# Substitutions in a minibinder for glycyl-tRNA synthetase

The target is the alpha subunit of glycyl-tRNA synthetase from Bacteroidota.

Target sequence: MKKIIYLLLLITGSISAQTLHIYGGKDHDVYLGCLNCDNYNSDSVWNEYGKYGNSYNSNSIWNEYGNYGGGYSDTSPWNRYANNPPVIVDKQGNFYGYFTINEYKDKRANFDLALYLYEYYDMIRKDVGEWYKKIFD

Starting binder: MSEKNKFLAEKIERLIAAGGKLSAEEREEFRKEARPFMKKYNVTLDDGEEAIDYLRENKGNKTEEEWEKADNFFFGTIVLLSSERRKERAAQ

Co-folded model of the target and the binder:
């Protein structure tokens, strides 16, 4: 029943032009970038030279040694036991859920792009540019 | 009940009564109204979740979809205004 409802919603015009923005930290007030922006946008997590897409930057979800990308960090999307994972919102203030591989997190984001990233994040952070092309081309 | 929790419950009830039917302009006016209060009390996402849980226990005639739309806008508002506060503090 719920699976059929989700399918109908996708068919009937779930096409969104909304940019999706990630906020992290314990208070969810640290900007972590745009999830579906072009790879040359300065806010994009797909800009491998940018503040949010460079895997060496402290605010990058791809930095496996950082607070926002480490597999053992409580504020990372990639810690399956995190209590304080990031959240996704748009500019209109809509809440899309907690961005996390923690399958038990209430209100976990479950839109197609999020589900894809939960599966492939470990490969993506090794070559962000290649994976941008795979996902968006 | 704290003043923070009373304010949040009031704002959530207004969103639920609207059934998530706010225009972009009405959403911006809501944020303008909420901004000074959320700054004064340093409202966090945890605060909003507590207020929502309380009100959901007293469900009226709203569907789960109407609750989810109101919840989503309310939570998104908290996140955006929290980010504004952090940026303002960092600039000082």
């Amino acid at each position: 029943m719920k699976k059929i409802i989700y399918l109908l919603l996708l068919i009937t015009g779930s096409i969104s032009a909304q940019t999706l923005h990630i906020y992290g930290g314990k208070d969810h007030d640290v900007y972590l970038g745009c999830l579906n922006c072009d790879n040359y946008n300065s806010d994009s997590v797909w800009n491998e030279y940018g503040k949010y897409g460079n895997s060496y930057n402290s605010n990058s979800i791809w930095n496996e040694y950082g607070n926002y990308g480490g597999g053992y960090s409580d504020t990372s999307p990639w810690n399956r036991y995190a209590n304080n994972p990031p959240v996704i919102v748009d500019k209109q203030g809509n809440f899309y859920g907690y961005f996390t591989i923690n399958e038990y997190k209430d209100k976990r984001a479950n839109f197609d792009l999020a589900l894809y990233l939960y599966e492939y994040y470990d490969m993506i952070r090794k070559d962000v540019g290649e994976w941008y092309k795979k996902i968006f081309d | 009940m704290s003043e923070k929790n009373k304010f949040l419950a009031e704002k959530i009830e207004r969103l639920i009564a609207a059934g998530g039917k706010l225009s972009a302009e009405e959403r911006e006016e809501f944020r303008k109204e909420a901004r000074p209060f959320m700054k004064k009390y340093n409202v966090t996402l945890d605060d909003g979740e507590e207020a929502i849980d309380y009100l959901r226990e007293n469900k009226g005639n709203k569907t789960e979809e109407e609750w989810e739309k109101a919840d989503n806008f309310f939570f998104g508002t908290i996140v955006l205004l929290s980010s504004e506060r952090r940026k303002e503090r960092a600039a000082q």

Every structure and binding outcome here is a computed prediction, not a measurement.

## 1. Valine 79 to proline

Q: Does changing the binder's valine 79 to proline make the association less stable?

A: Yes, it is predicted to be less stable. Val79, in helix 4, rests against the target's strand residues Tyr23, Val87 and Val89. Proline keeps the first two but loses Val89, and its missing backbone NH may disturb the helix. A few new contacts nearby do not compensate, so the starting design remains the parent.

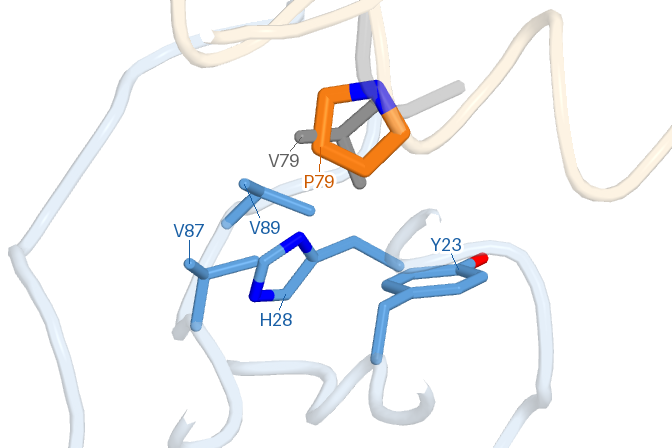
Valine 79 to proline beside target Tyr23, His28, Val87 and Val89, with the old side chain gray, the new one orange and the target blue. Only one of the repeated predictions is pictured each time, with dashes for its possible hydrogen bonds; the text goes by what most predictions agree on, which may be fewer bonds.

## 2. Phenylalanine 37 to isoleucine

Q: Is phenylalanine 37 to isoleucine an upgrade?

A: Yes, a predicted upgrade. Neither side chain at this helix 2 position holds a contact with the target, but the binder's Leu80 now reaches target Val89. A change in the binder's internal packing may seat helix 4 better. This mutant becomes the parent.

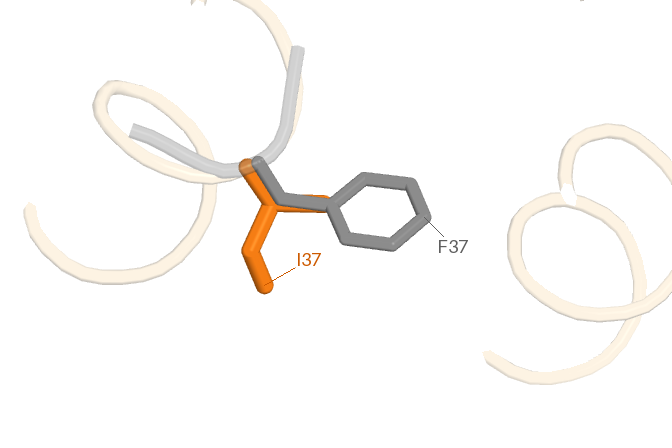
Phenylalanine 37 to isoleucine, with no target residue close enough to draw.

## 3. Valine 79 to proline, with Ile37

Q: What is the expected binding outcome of valine 79 to proline in the new parent?

A: Probably greatly diminished binding. Proline again loses target Val89, and the binder's Glu49 also gives up its hydrogen bond to target Tyr98. Proline seems a poor fit for this helix in either background, and the parent stays.

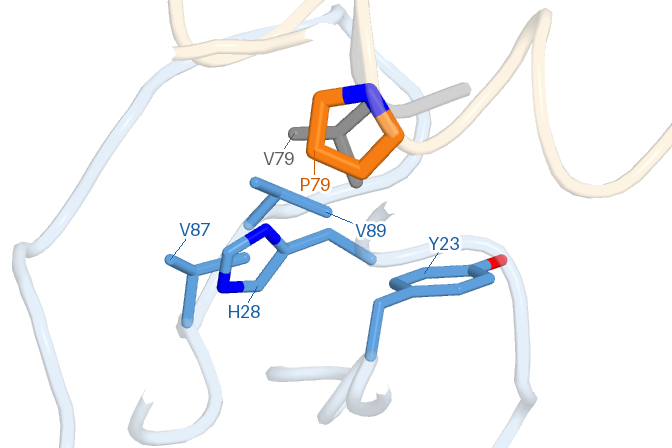
Valine 79 to proline near target Tyr23, His28, Val87 and Val89.

## 4. Leucine 80 to arginine

Q: Does leucine 80 to arginine push affinity up or down?

A: Far down, the prediction says. Leu80, in helix 4, lies against the target's Tyr23 and Val89. Arginine trades both for a hydrogen bond to the backbone of target Lys91. One polar contact is apparently a poor return for uncovering a hydrophobic patch, and Leu80 is kept.

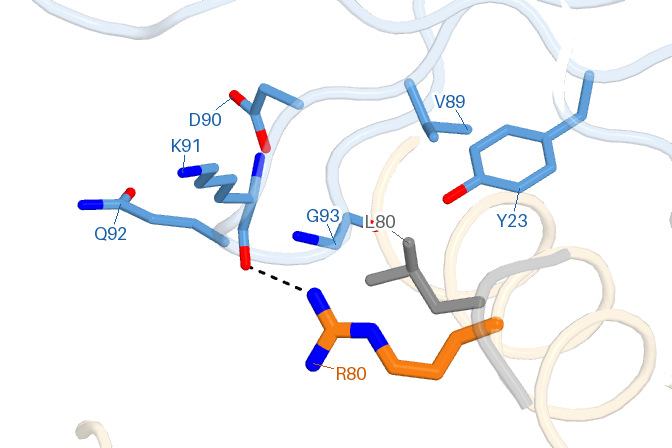
Leucine 80 to arginine among target Tyr23, Val89 and Lys91.

## 5. Proline 36 to alanine

Q: Is proline 36 to alanine deleterious to binding?

A: Yes, it is predicted to be strongly deleterious. Neither residue at this helix 2 position stays in touch with the target. The only change at the interface is that the binder's Arg56 moves away from the like-charged target Lys107, which cannot explain a loss. Proline may shape the helix in a way the fold needs, and it stays.

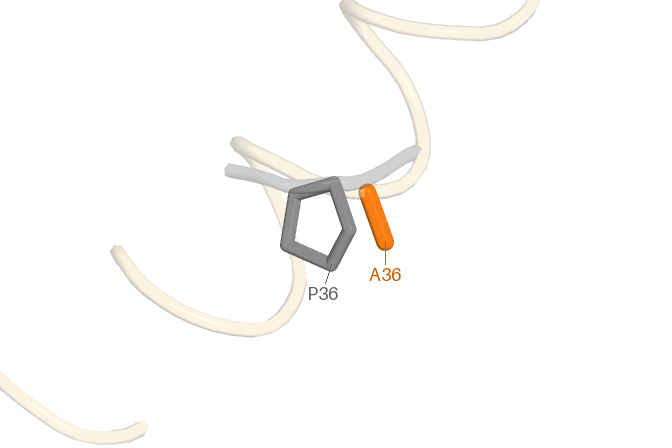
Proline 36 to alanine, with no target residue within drawing range.

## 6. Lysine 59 to valine

Q: Does lysine 59 to valine make the association less stable?

A: Yes, modelled stability falls. Position 59 lies in a binder loop and has no lasting target contact with either residue. The binder's Arg56 again leaves target Lys107, and its Leu80 slips off target Val89. Branched, hydrophobic valine may suit the loop less well than flexible lysine, so the effect could be indirect. The parent is unchanged.

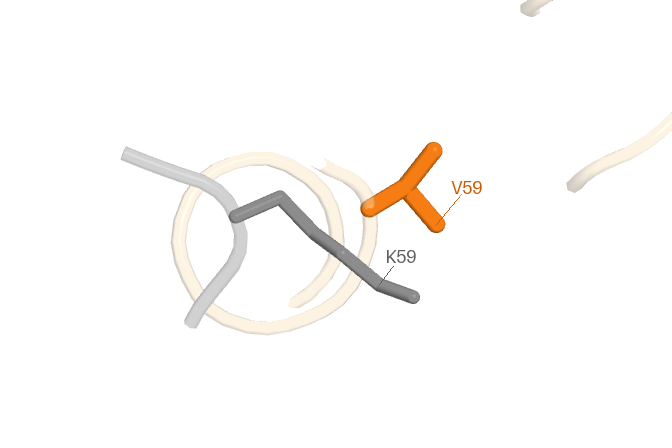
Lysine 59 to valine, with no target residue near enough to show.

## 7. Glutamate 68 to aspartate

Q: Is glutamate 68 to aspartate an upgrade?

A: No, more of a predicted sidegrade. Glu68, in helix 4, has no steady partner on the target, and aspartate, which keeps the negative charge, only grazes target Lys107. The binder's Leu80 loses target Val89 here too, so that loss alone probably does not explain the previous mutant. Glu68 stays.

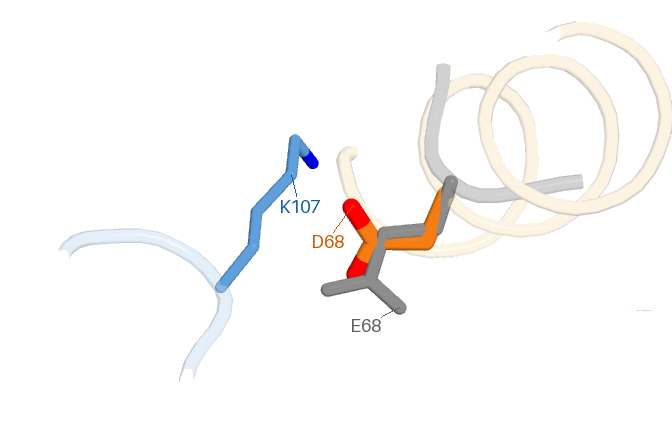
Glutamate 68 to aspartate beside target Lys107.

## 8. Serine 83 to tryptophan

Q: What is the expected binding outcome of serine 83 to tryptophan?

A: Probably unchanged binding. Ser83, in helix 4, touches target Tyr23, and tryptophan extends that reach to Asp29 and Tyr31. There seems to be room for a large ring, but the extra contact brings no clear benefit, and the parent keeps serine.

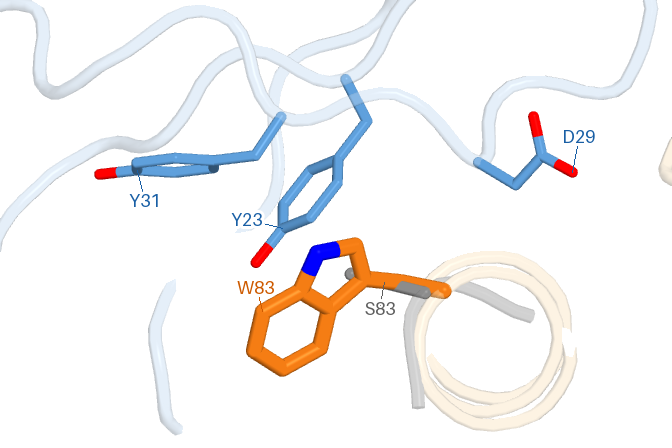
Serine 83 to tryptophan against target Tyr23, Asp29 and Tyr31.

## 9. Serine 83 to leucine

Q: Which way does serine 83 to leucine push affinity?

A: Sharply down, in the model. Leucine touches the target's Tyr23 and Asp29, but its neighbors suffer. The binder's Leu80 leaves Tyr23 and Val89 for Gly93, and its Arg86 loses Val30. Since tryptophan is tolerated, size alone is not the problem. Leucine's branched shape may shift the helix where a flat ring does not. The mutant is dropped.

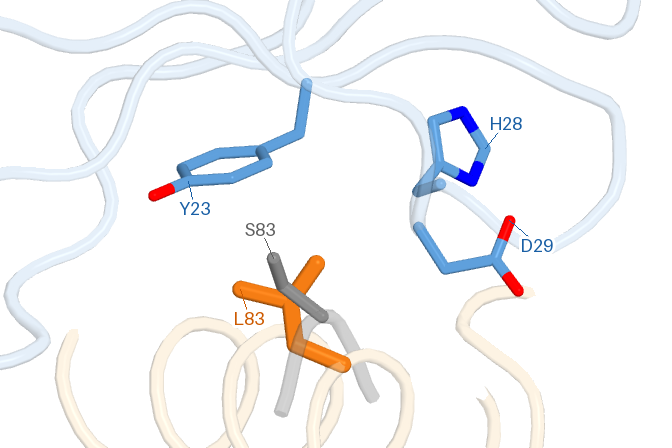
Serine 83 to leucine near target Tyr23, His28 and Asp29.

## 10. Leucine 80 to glycine

Q: Is leucine 80 to glycine deleterious to binding?

A: Yes, severely so by prediction. The complex can no longer be modelled reliably, so there are no new contacts to read. Glycine removes the side chain that covers target Tyr23 and Val89, and it tends to loosen helices. Together with the arginine mutant, this suggests a need for hydrophobic bulk, and Leu80 remains.

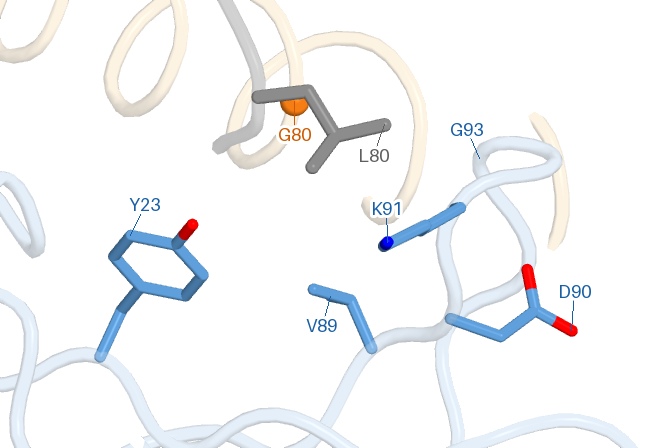
Leucine 80 to glycine near target Tyr23, Val89, Lys91 and Gly93.

## 11. Lysine 11 to tryptophan

Q: Does lysine 11 to tryptophan make the association less stable?

A: No, it is predicted to become more stable. Neither residue at this helix 1 position engages the target. Target Lys107 loses both an unfavorable neighbor, the binder's Arg56, and a salt bridge with the binder's Asp71. These changes do not account for the gain, which may arise within the binder's fold. Trp11 joins Ile37 in the new parent.

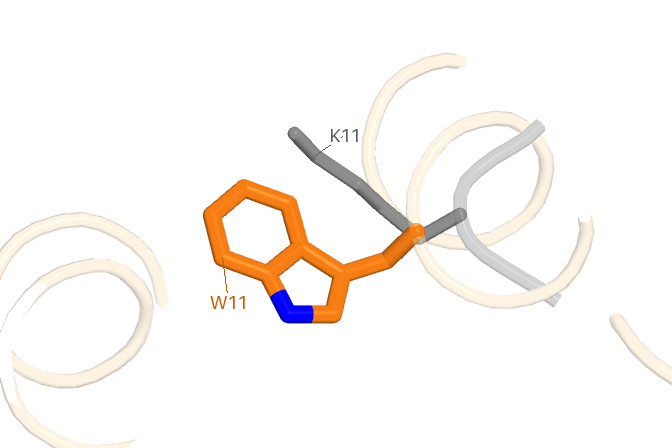
Lysine 11 to tryptophan, with no target residue close enough to appear.

## 12. Valine 79 to asparagine

Q: Is valine 79 to asparagine an upgrade?

A: No, a large predicted downgrade. The mutant finds no dependable placement on the target. Asparagine is close to valine in size, but its polar amide is probably ill suited to the hydrophobic surface of target Tyr23, Val87 and Val89. The parent stands.

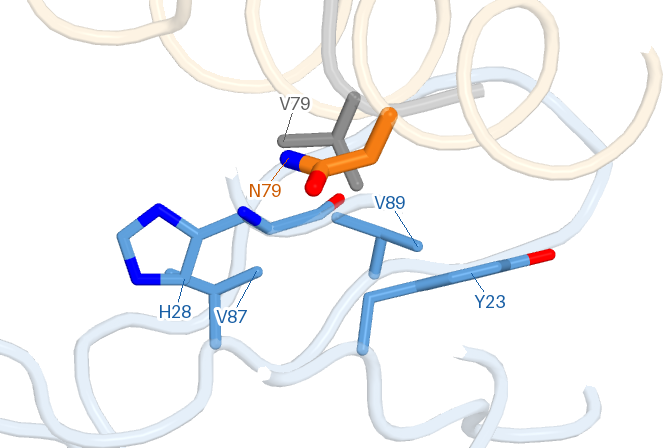
Valine 79 to asparagine beside target Tyr23, His28, Val87 and Val89.

## 13. Leucine 45 to lysine

Q: What is the expected binding outcome of leucine 45 to lysine?

A: Probably much weaker binding. Leu45, in helix 3, nestles against the rings of target His28 and Tyr98, while charged lysine holds neither. The hydrogen bond from binder Glu49 to Tyr98 disappears, as does the backbone bond from binder Asn72 to target Phe95. New contacts, including the restored Asp71 salt bridge, do not make up for this. Leu45 looks like a hydrophobic anchor and is retained.

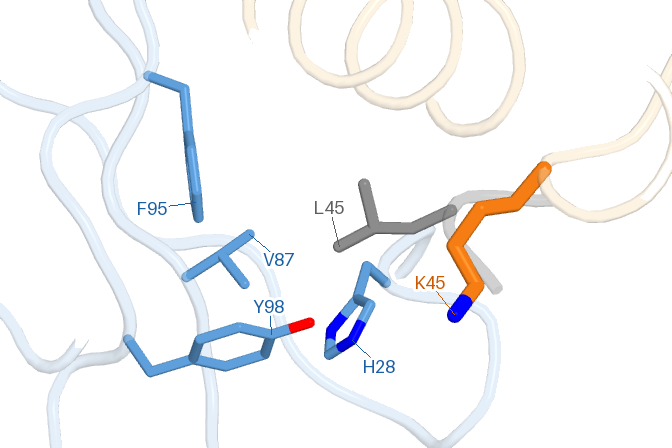
Leucine 45 to lysine among target His28, Val87, Phe95 and Tyr98.

## 14. Lysine 4 to leucine

Q: Does lysine 4 to leucine move affinity up or down?

A: Up, according to the prediction. Position 4, in helix 1, makes no steady target contact before or after. In helix 4, however, Gly76 and Thr77 gain backbone hydrogen bonds to target Gly93, while the binder's Phe73 loses touch with it. Leucine may subtly adjust the fold so that helix 4 meets this loop better. The mutant becomes the parent.

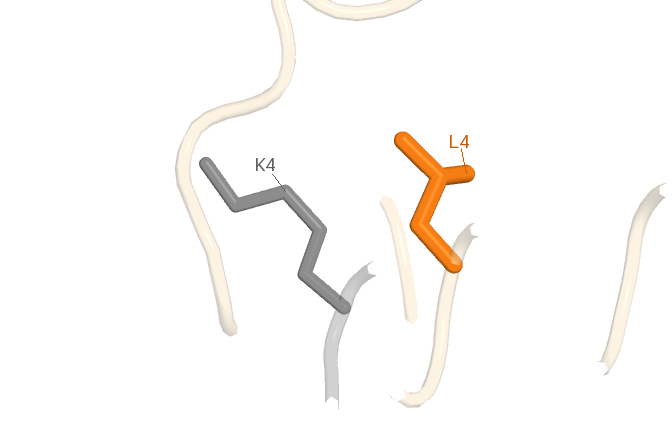
Lysine 4 to leucine, with the old binder laid onto the new pose and no target residue close enough to draw.

## 15. Valine 79 to alanine

Q: Is valine 79 to alanine deleterious to binding?

A: Yes, the predicted loss is large, and the binding arrangement becomes uncertain. Alanine is nonpolar and favors helices, so the likely problem is that one methyl group cannot fill the space against target Tyr23, Val87 and Val89. Val79 is kept.

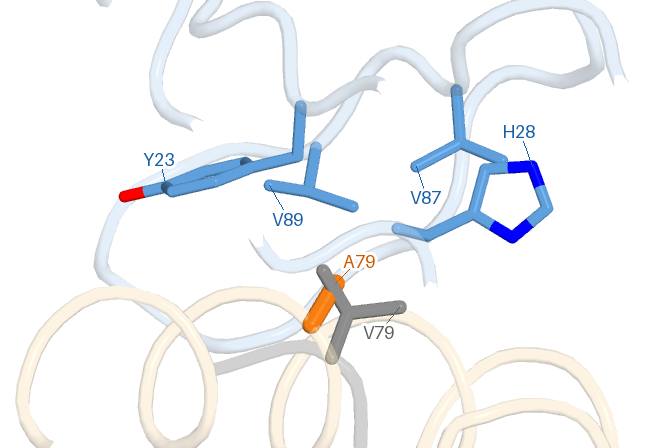
Valine 79 to alanine near target Tyr23, His28, Val87 and Val89.

## 16. Leucine 45 to valine

Q: Does leucine 45 to valine make the association less stable?

A: Yes, computed stability drops. The shorter valine touches target Asp27 instead of His28 and Tyr98. As with lysine, the binder's Glu49 and Asn72 lose their hydrogen bonds, and new salt bridges from its Glu68 and Asp71 to target Lys107 do not compensate. The site appears to need leucine's reach as well as its hydrophobicity, so the parent stays.

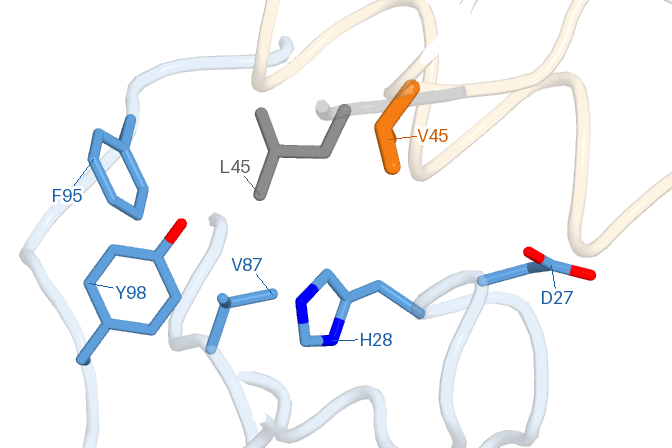
Leucine 45 to valine among target Asp27, His28, Phe95 and Tyr98.

## 17. Glutamate 49 to glycine

Q: Is glutamate 49 to glycine an upgrade?

A: No, it is modelled as a sidegrade. Glycine gives up the hydrogen bond from this helix 3 position to target Tyr98, while the binder's Asp71 regains its salt bridge with target Lys107. The hydrogen bond is probably either minor or offset by the bridge. The substitution is not carried forward.

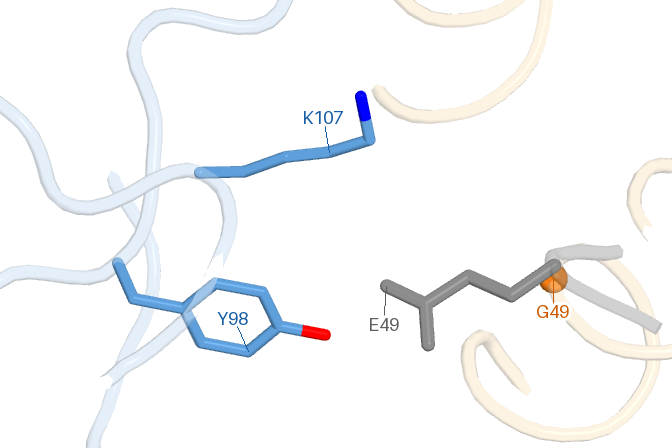
Glutamate 49 to glycine near target Tyr98 and Lys107.

## 18. Threonine 77 to serine

Q: What is the expected binding outcome of threonine 77 to serine?

A: Probably little change. This helix 4 residue bonds to target Gly93 through its backbone, which serine does too, so threonine's extra methyl seems unimportant. A new hydrogen bond from binder Ser83 to the backbone of target Asp29 brings no clear gain, and Thr77 stays.

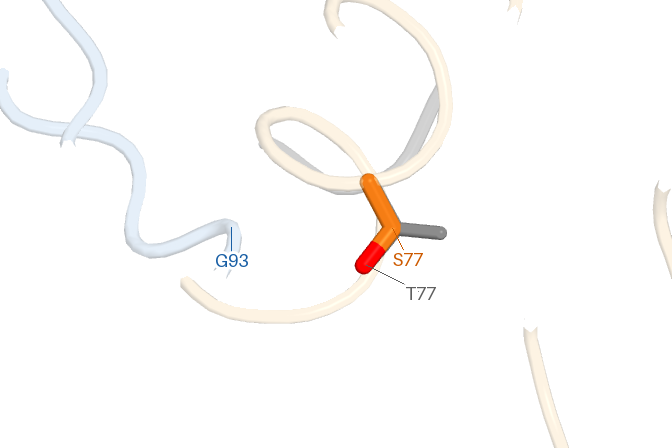
Threonine 77 to serine beside target Gly93.

## What this target wants

The best design is mutant 14, which carries phenylalanine 37 to isoleucine, lysine 11 to tryptophan and lysine 4 to leucine. It is predicted to bind far better than the starting design, with a confidently modelled interface.

Final binder: MSELNKFLAEWIERLIAAGGKLSAEEREEFRKEARPIMKKYNVTLDDGEEAIDYLRENKGNKTEEEWEKADNFFFGTIVLLSSERRKERAAQ

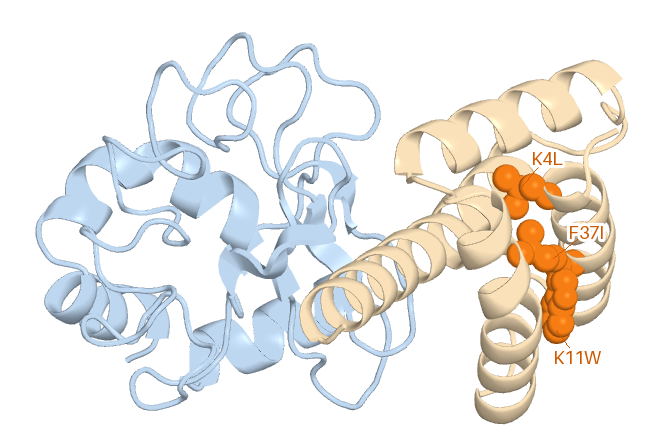
The final complex, with the target pale blue, the binder pale orange and the side chains that differ from the start as orange spheres.

The predictions favor three well-fitted hydrophobic anchors on the binder. Val79 covers the target's Tyr23, Val87 and Val89, Leu80 covers Tyr23 and Val89 and touches Lys91, and Leu45 reaches His28 and Tyr98. Every polar, charged or smaller replacement tried at these positions lowers predicted binding, as does proline at 79.

Around them, the binder's Asn72 makes a backbone hydrogen bond to target Phe95, and its Gly76 and Thr77 do the same with Gly93. Binder Phe75 lies against Phe95 and Lys107, Arg86 forms a salt bridge with Asp29, and Arg27 hydrogen bonds to Gln92 and Asn94. Of these, only position 77 is tested directly, and it accepts serine. Binder positions 49 and 68 also tolerate the substitutions tried, while 83 takes serine or tryptophan but disfavors leucine. Extra salt bridges to target Lys107 do not rescue a weakened anchor.

All three gains come from positions with no steady target contact, probably by tuning how the binder presents its helices. The predictions favor keeping the anchors intact, with hydrophobic Leu4, Trp11 and Ile37 away from the interface, and avoiding alanine at 36 and valine at 59.